Designing a minibinder against a Nif11 domain-containing protein

The target is a Nif11 domain-containing protein from Bacteroidales.

Target sequence: MSLQNAIHFISKVDSDADFRKSCYVCKSQSELQELLKKLDMSFSSDEIEDAFNVLELKCQTYEQAGRVHEVKAWFTLFRKD

Starting binder sequence: SPREEFYANVSEKEMQAIRDQIMGLRNFAFSTGSEDKGINAMEAAFDGLKLLRLIRVAKLKKAAAQ

Folding the sequences together gives this model.
């Protein structure tokens, strides 16, 4: 569990379609965290929020901001439980 | 900021309703044994988010260049 895991997760969601598809077998954030724990990529609610905040603050271009926003929107497909 | 400009055209309430409908389609497909169709529907939704990003970025770059 780490902030680094959350940042890595965001990068994989953006760049790796097979990874995104593996996530879709999960219907909630709890199920997603079980999958991520098996991959040694788990993070807390605070860590993913911090990761989005860090990445949003580092954006220098509209392209970077857009990629962060679309992953954030994608992540909210998974219901908090 | 680039973040504020990016959000200007779609309300959060409308985005939440769209997200709920997408997960509902995935859940229905899985419950009827069509898991590949559910996965593809979720990925098609992500492709839609990428298209909206590309359109919005192009508009912001044009506005900034003027």
């Amino acid at each position: 569990m780490s902030l680094q895991n959350a940042i890595h997760f965001i990068s994989k969601v953006d760049s790796d379609a097979d990874f995104r598809k593996s996530c879709y077998v999960c219907k909630s954030q709890s199920e997603l965290q079980e999958l991520l724990k098996k991959l040694d990529m788990s993070f807390s609610s605070d860590e993913i929020e911090d990761a989005f905040n860090v990445l949003e603050l580092k954006c220098q271009t509209y392209e970077q901001a857009g990629r962060v926003h679309e992953v954030k929107a994608w992540f909210t497909l998974f219901r908090k439980d | 900021s680039p973040r504020e400009e990016f959000y200007a055209n779609v309300s959060e309430k409308e985005m939440q309703a769209i997200r709920d409908q997408i997960m509902g389609l995935r859940n229905f497909a899985f419950s009827t044994g069509s898991e590949d169709k559910g996965i593809n529907a979720m990925e098609a939704a992500f492709d839609g988010l990428k298209l909206l990003r590309l359109i919005r970025v192009a508009k912001l770059k044009k506005a900034a260049a003027q």

None of these binders has been made or assayed, so all structures and binding outcomes are computed predictions.

1. The candidate with p.Met42Thr and p.Phe46Tyr is predicted to bind far worse than the starting design, which remains the baseline. Both positions lie in the binder's third helix, where Met42 rests against target Tyr24 and Leu77, and Phe46 against target Arg20, Glu70 and Trp74. The mutant has no reliable modelled placement. Threonine is shorter and more polar, and tyrosine adds a hydroxyl, so either may fit this partly hydrophobic surface poorly.

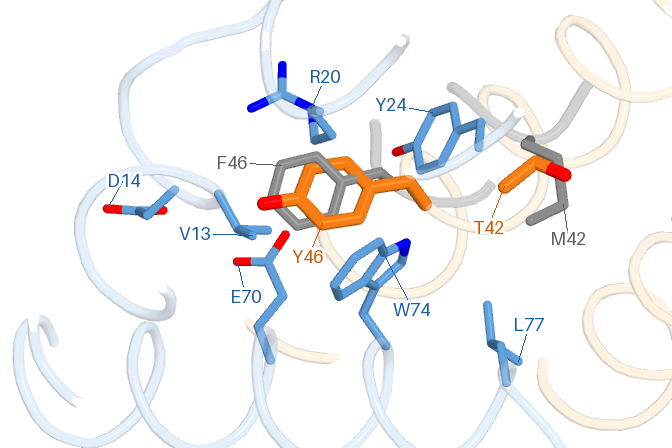
The p.Met42Thr and p.Phe46Tyr sites with target Arg20, Tyr24, Glu70, Trp74 and Leu77, showing old side chains in gray, new ones in orange and target residues in blue. Throughout, dashed lines are the polar contacts of just the one model drawn; the text counts only contacts that most of the models share.

2. With p.Tyr7Leu, p.Arg19Lys and p.Met42Phe, predicted binding is greatly improved, and all three mutations enter the baseline. Binder Phe42 keeps methionine's partners and adds target Phe78, plausibly filling the hydrophobic patch more fully. Binder position 7 stays out of contact, while position 19 gives up target Thr76 and Leu77. In the binder's second helix, Arg26 moves its hydrogen bonding from the backbone of target Tyr24 and Val25 to that of Leu77. No single mutation can be credited.

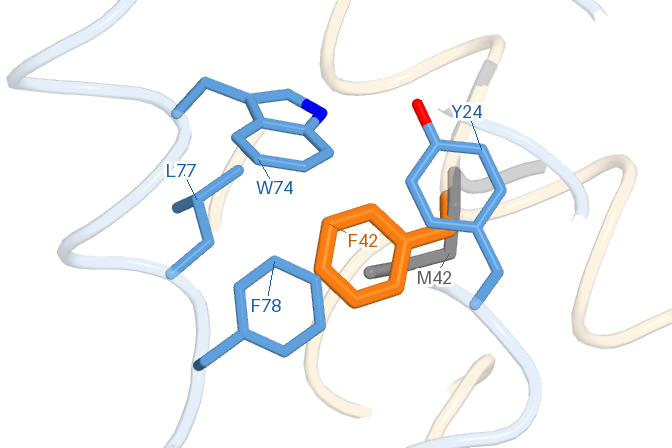
The p.Met42Phe site among target Tyr24, Trp74, Leu77 and Phe78.

3. Combining p.Phe30Tyr, p.Phe42Val and p.Glu43Tyr is predicted to diminish binding sharply. In the baseline, binder Phe30 touches target Lys27, and binder Glu43 forms a salt bridge with target Arg20 and a hydrogen bond with target Tyr24. The candidate's contacts are uncertain, but tyrosine cannot supply glutamate's charge, and valine probably lacks phenylalanine's reach.

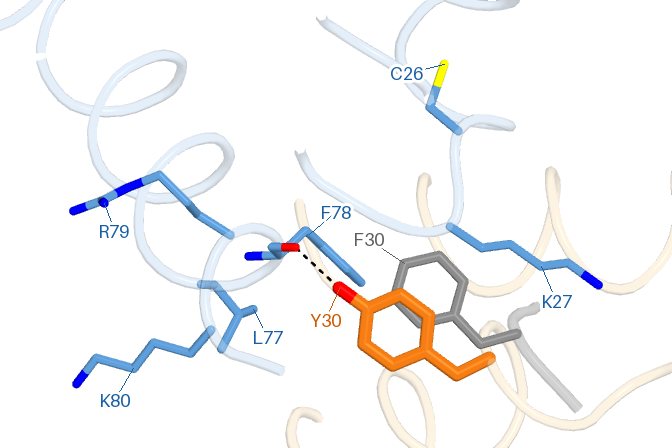
The p.Phe30Tyr site near target Lys27, Phe78 and Arg79.

4. A candidate carrying p.Arg26Gly, p.Ala45Asp and p.Val57Ile is predicted to bind much worse. No dependable complex emerges. Glycine removes the side chain that bonds to the backbone of target Leu77, and aspartate puts a charge where binder Ala45 grazes that same leucine. Either could be costly, as could extra bulk where binder Val57 meets target Tyr62 and Glu63.

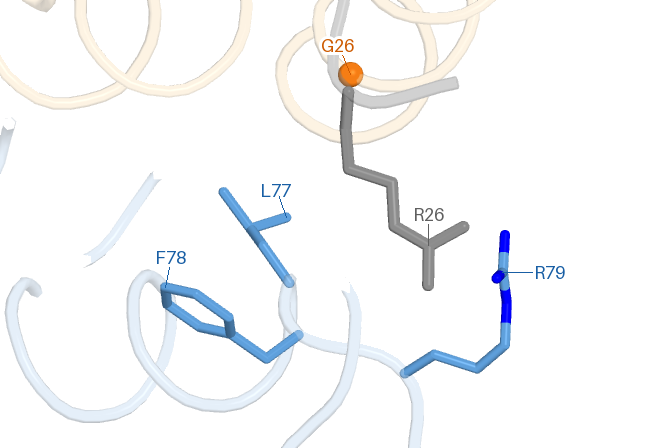
The p.Arg26Gly site, overlaid on the baseline pose, with target Leu77, Phe78 and Arg79.

5. After p.Arg26Gln and p.Ala64Arg, predicted binding is greatly reduced. Binder Gln26 retains the hydrogen bond to the backbone of target Leu77, and binder Arg64 touches target Tyr62 as alanine does. The visible loss is indirect, with binder Phe42 parting from target Phe78, so the contacts explain the drop only partly.

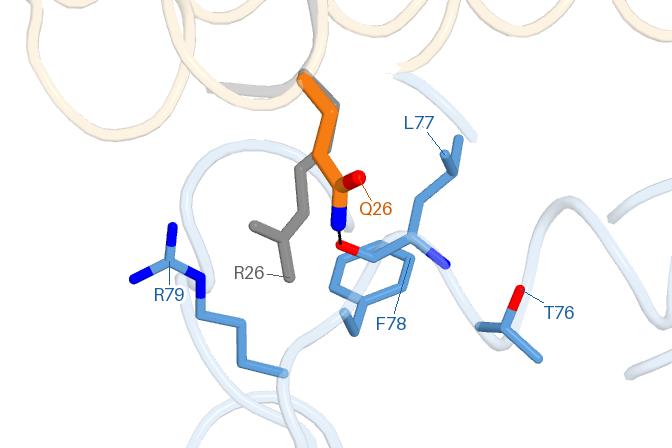
The p.Arg26Gln site beside target Thr76, Leu77, Phe78 and Arg79.

6. Together, p.Arg3Glu and p.Arg56Lys are predicted to boost binding, and both join the baseline. Position 3, in the binder's first helix, has no lasting target contact in either form. Binder Lys56 loses the hydrogen bond that arginine makes to target His69. The contacts therefore do not account for the gain.

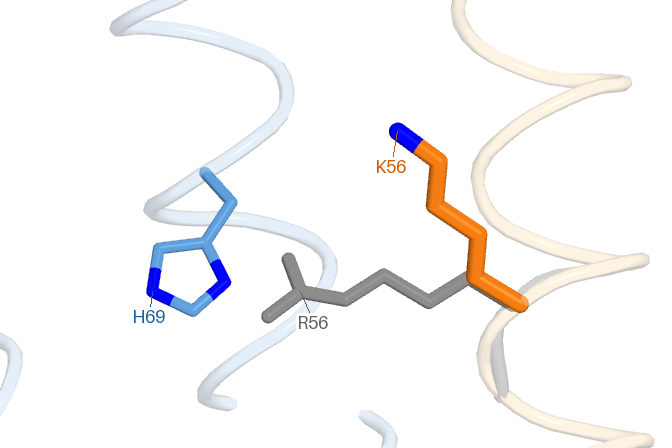
The p.Arg56Lys site with target His69.

7. The candidate bearing p.Arg26Tyr, p.Phe42Gly and p.Leu60Met is predicted to bind far worse. Binder Tyr26 leans on target Tyr24 and Leu77 but lacks arginine's hydrogen bond. Binder Gly42 bonds through its backbone to target Tyr24, yet has no side chain to cover the hydrophobic patch. These losses seem to outweigh new contacts, such as binder Met60 reaching target Ala65 as well as Tyr62.

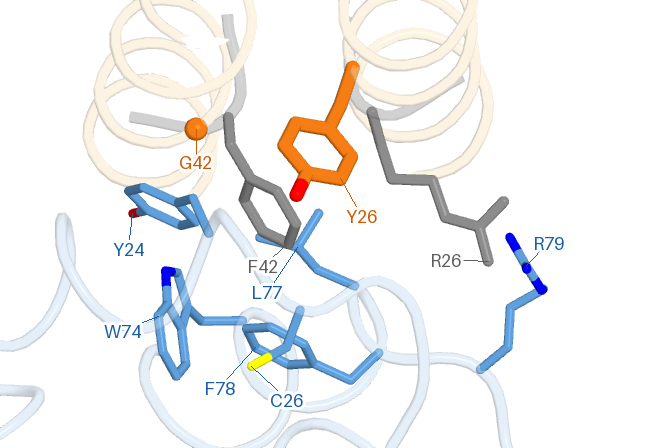
The p.Arg26Tyr and p.Phe42Gly sites with target Tyr24, Leu77, Phe78 and Arg79.

8. Introducing p.Met15Lys and p.Leu54Lys leaves predicted binding much reduced. Neither binder position steadily touches the target before or after, so the contacts offer no explanation. One possibility is that replacing hydrophobic side chains with charged ones disturbs the binder's own helical packing.

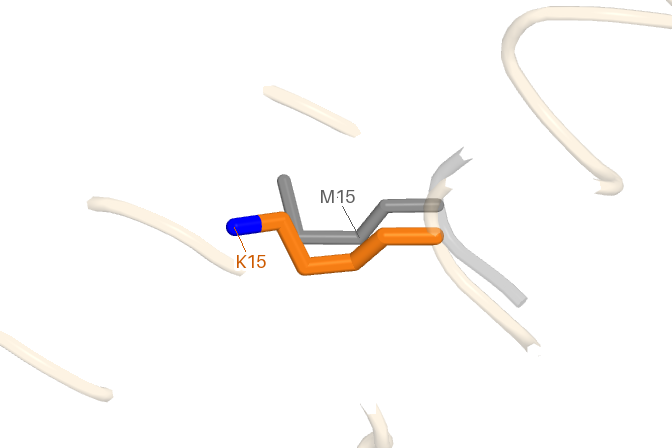
The p.Met15Lys site, with no target residue close enough to draw.

9. With p.Glu4Asp and p.Glu43Gln, the candidate is predicted to bind worse. The shorter binder Asp4 no longer approaches the like charge of target Glu63, which should if anything help. Binder Gln43 still touches target Tyr24 but loses the hydrogen bond to it and the salt bridge to target Arg20, making this the likelier source of the cost.

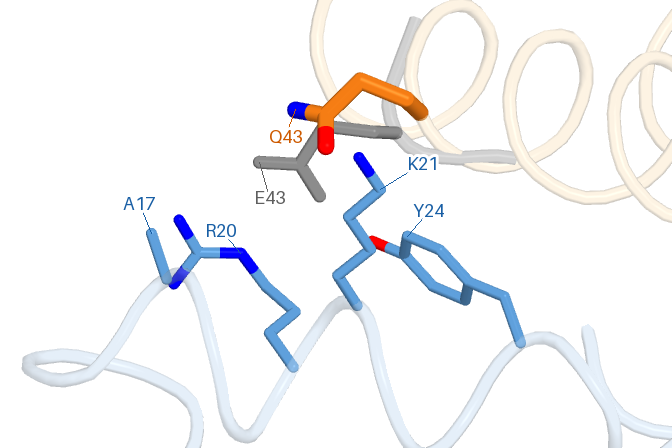
The p.Glu43Gln site near target Arg20, Lys21 and Tyr24.

10. Pairing p.Arg26Gln with p.Glu35Ser is predicted to diminish binding greatly. Binder Ser35 loses a glancing contact with target Val25. Binder Gln26 keeps its hydrogen bond and removes a positive charge near target Arg79, but binder Phe42 again separates from target Phe78. The parallel with candidate 5 suggests that arginine helps seat the neighbouring hydrophobic contact.

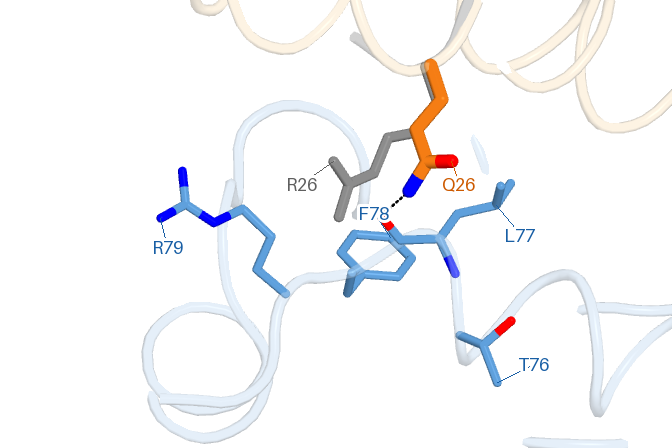
The p.Arg26Gln site with target Thr76, Leu77, Phe78 and Arg79.

11. For p.Ile22Arg with p.Phe42His, predicted binding is sharply reduced. In the baseline, binder Ile22 brushes target Leu77, which binder Phe42 also covers. The mutant cannot be placed with confidence, but a charged arginine and a polar histidine are probably poor partners for this nonpolar patch.

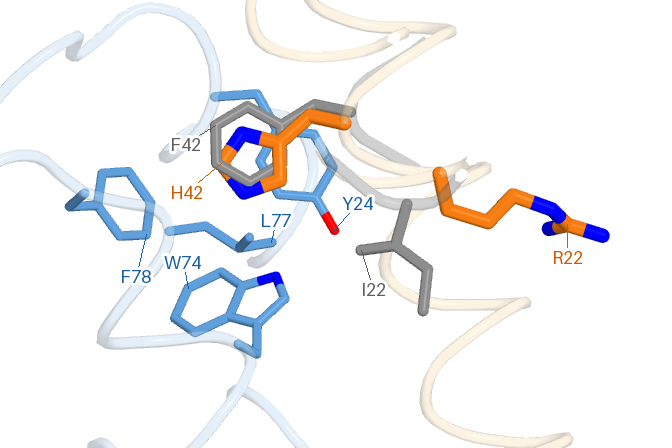
The p.Ile22Arg and p.Phe42His sites with target Tyr24, Trp74, Leu77 and Phe78.

12. The candidate combining p.Ala29Leu and p.Phe46Leu is predicted to bind much worse. Its position on the target is unresolved. Leucine may crowd target Lys27, which binder Ala29 only skims, or its branched shape may fit poorly where binder Phe46 meets target Arg20, Glu70 and Trp74.

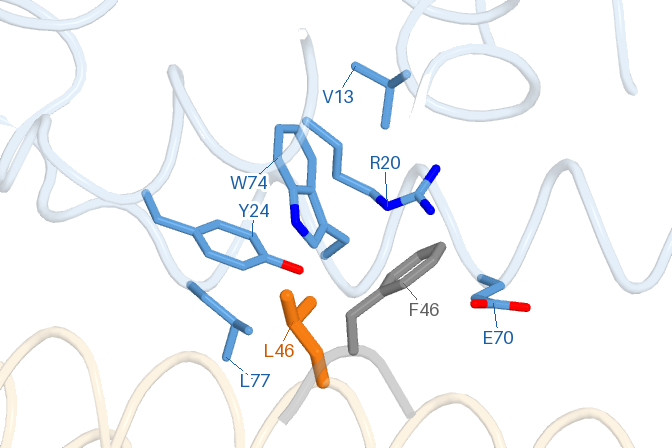
The p.Phe46Leu site among target Arg20, Tyr24, Glu70 and Trp74.

13. Making p.Phe30Leu and p.Arg53Val is predicted to diminish binding severely. Binder Leu30 still touches target Lys27 but loses a backbone hydrogen bond to it and contact with target Arg79. Binder Val53 stays against target Gly66 and Glu70, without arginine's salt bridge to Glu70 or its reach to target Arg67. Both shortened side chains may contribute.

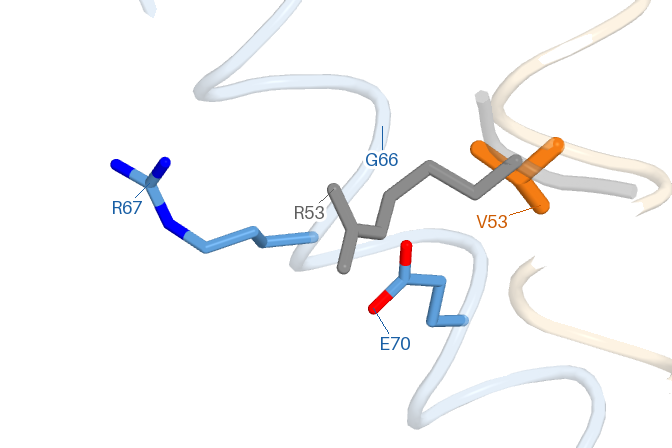
The p.Arg53Val site beside target Gly66, Arg67 and Glu70.

14. With p.Leu7Tyr, p.Phe42Met and p.Phe46Gly, predicted binding is improved, and this candidate becomes the baseline. Binder position 7 remains out of contact. Binder Met42 keeps target Tyr24, Leu77 and Phe78 and adds Lys27, while binder Gly46 only grazes the target. Binder Glu43 loses its bonds to target Arg20 and Tyr24 but meets Lys21, and binder Arg26 gains a hydrogen bond to the backbone of target Thr76. Removing the ring at position 46 may let the helix settle in a way that tyrosine and leucine would not, although the mutations are not tried separately.

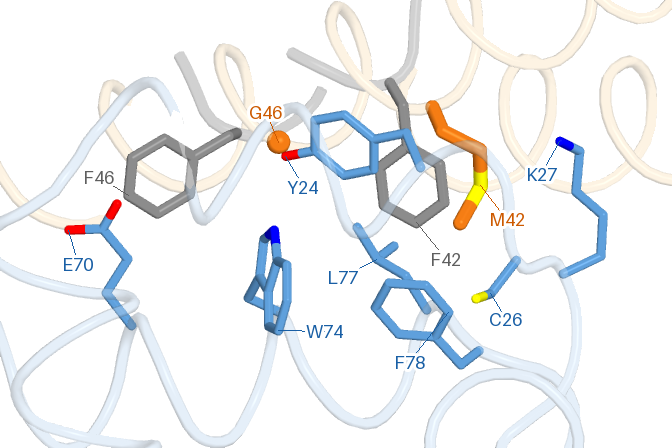
The p.Phe42Met and p.Phe46Gly sites with target Tyr24, Lys27, Glu70, Trp74, Leu77 and Phe78.

15. A candidate with p.Met42Ile and p.Arg53Phe is predicted to bind far worse. It yields no trustworthy arrangement with the target. Isoleucine branches near the backbone, like the threonine and valine tried there, and may not follow methionine into the patch. Phenylalanine cannot replace arginine's salt bridge to target Glu70.

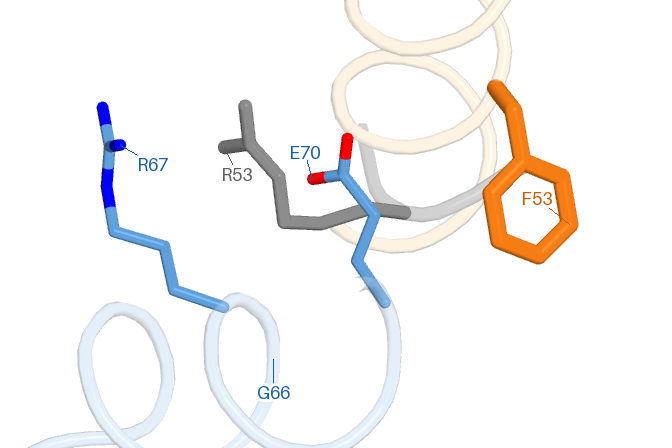
The p.Arg53Phe site, overlaid on the baseline pose, with target Gly66, Arg67 and Glu70.

16. Under p.Glu43Lys, p.Leu49Ile and p.Ala64Ser, predicted binding is greatly reduced. The charge reversal removes binder Glu43's salt bridge to target Lys21. Binder Ile49 keeps target Ala73 and Leu77 but trades Trp74 for Glu70, while binder Ser64 still touches target Tyr62. The whole binder shifts, and its Lys61 leaves that tyrosine, so the cost may be spread along the helix.

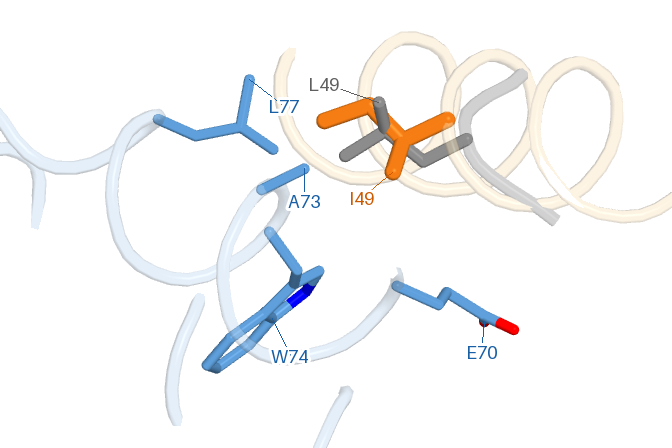
The p.Leu49Ile site among target Glu70, Ala73, Trp74 and Leu77.

Candidate 14 is the best design overall. It has a confidently modelled interface and is predicted to bind far better than the start. Because binder positions 7 and 42 revert, its net mutations are p.Arg3Glu, p.Arg19Lys, p.Phe46Gly and p.Arg56Lys.

Final binder sequence: SPEEEFYANVSEKEMQAIKDQIMGLRNFAFSTGSEDKGINAMEAAGDGLKLLRLIKVAKLKKAAAQ

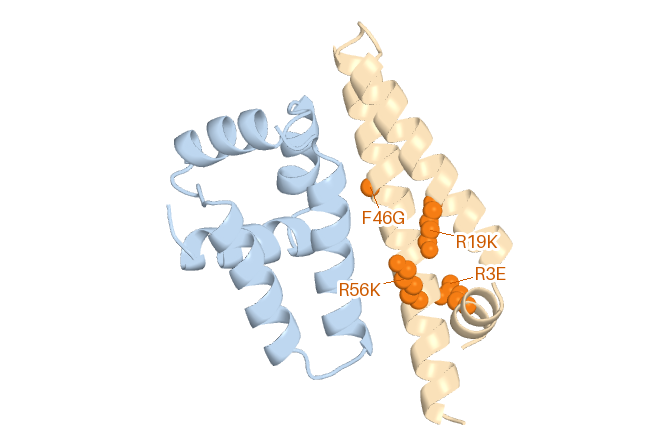
The whole final complex, with the target in pale blue, the binder in pale orange and side chains that differ from the start as orange spheres.

The predictions favor a binder that covers target Tyr24, Trp74, Leu77 and Phe78 with hydrophobic side chains from its third helix. That means methionine or phenylalanine at binder position 42 and leucine at 49, with glycine at 46 favored alongside Met42. Around this core, they favor binder Arg26 bonding to the target backbone at Thr76 and Leu77, binder Glu43 pairing with target Arg20 or Lys21, and binder Arg53 pairing with target Glu70. Binder Phe30 lies against target Lys27 and Arg79, while binder Val57, Leu60, Lys61 and Ala64 gather around target Tyr62.

The predictions disfavor small, polar or beta-branched residues at binder position 42, replacement of binder Arg26, Glu43 or Arg53, new charges beside target Leu77, and the pair of lysines at binder positions 15 and 54. Since every candidate combines mutations, each preference for a single position remains an inference.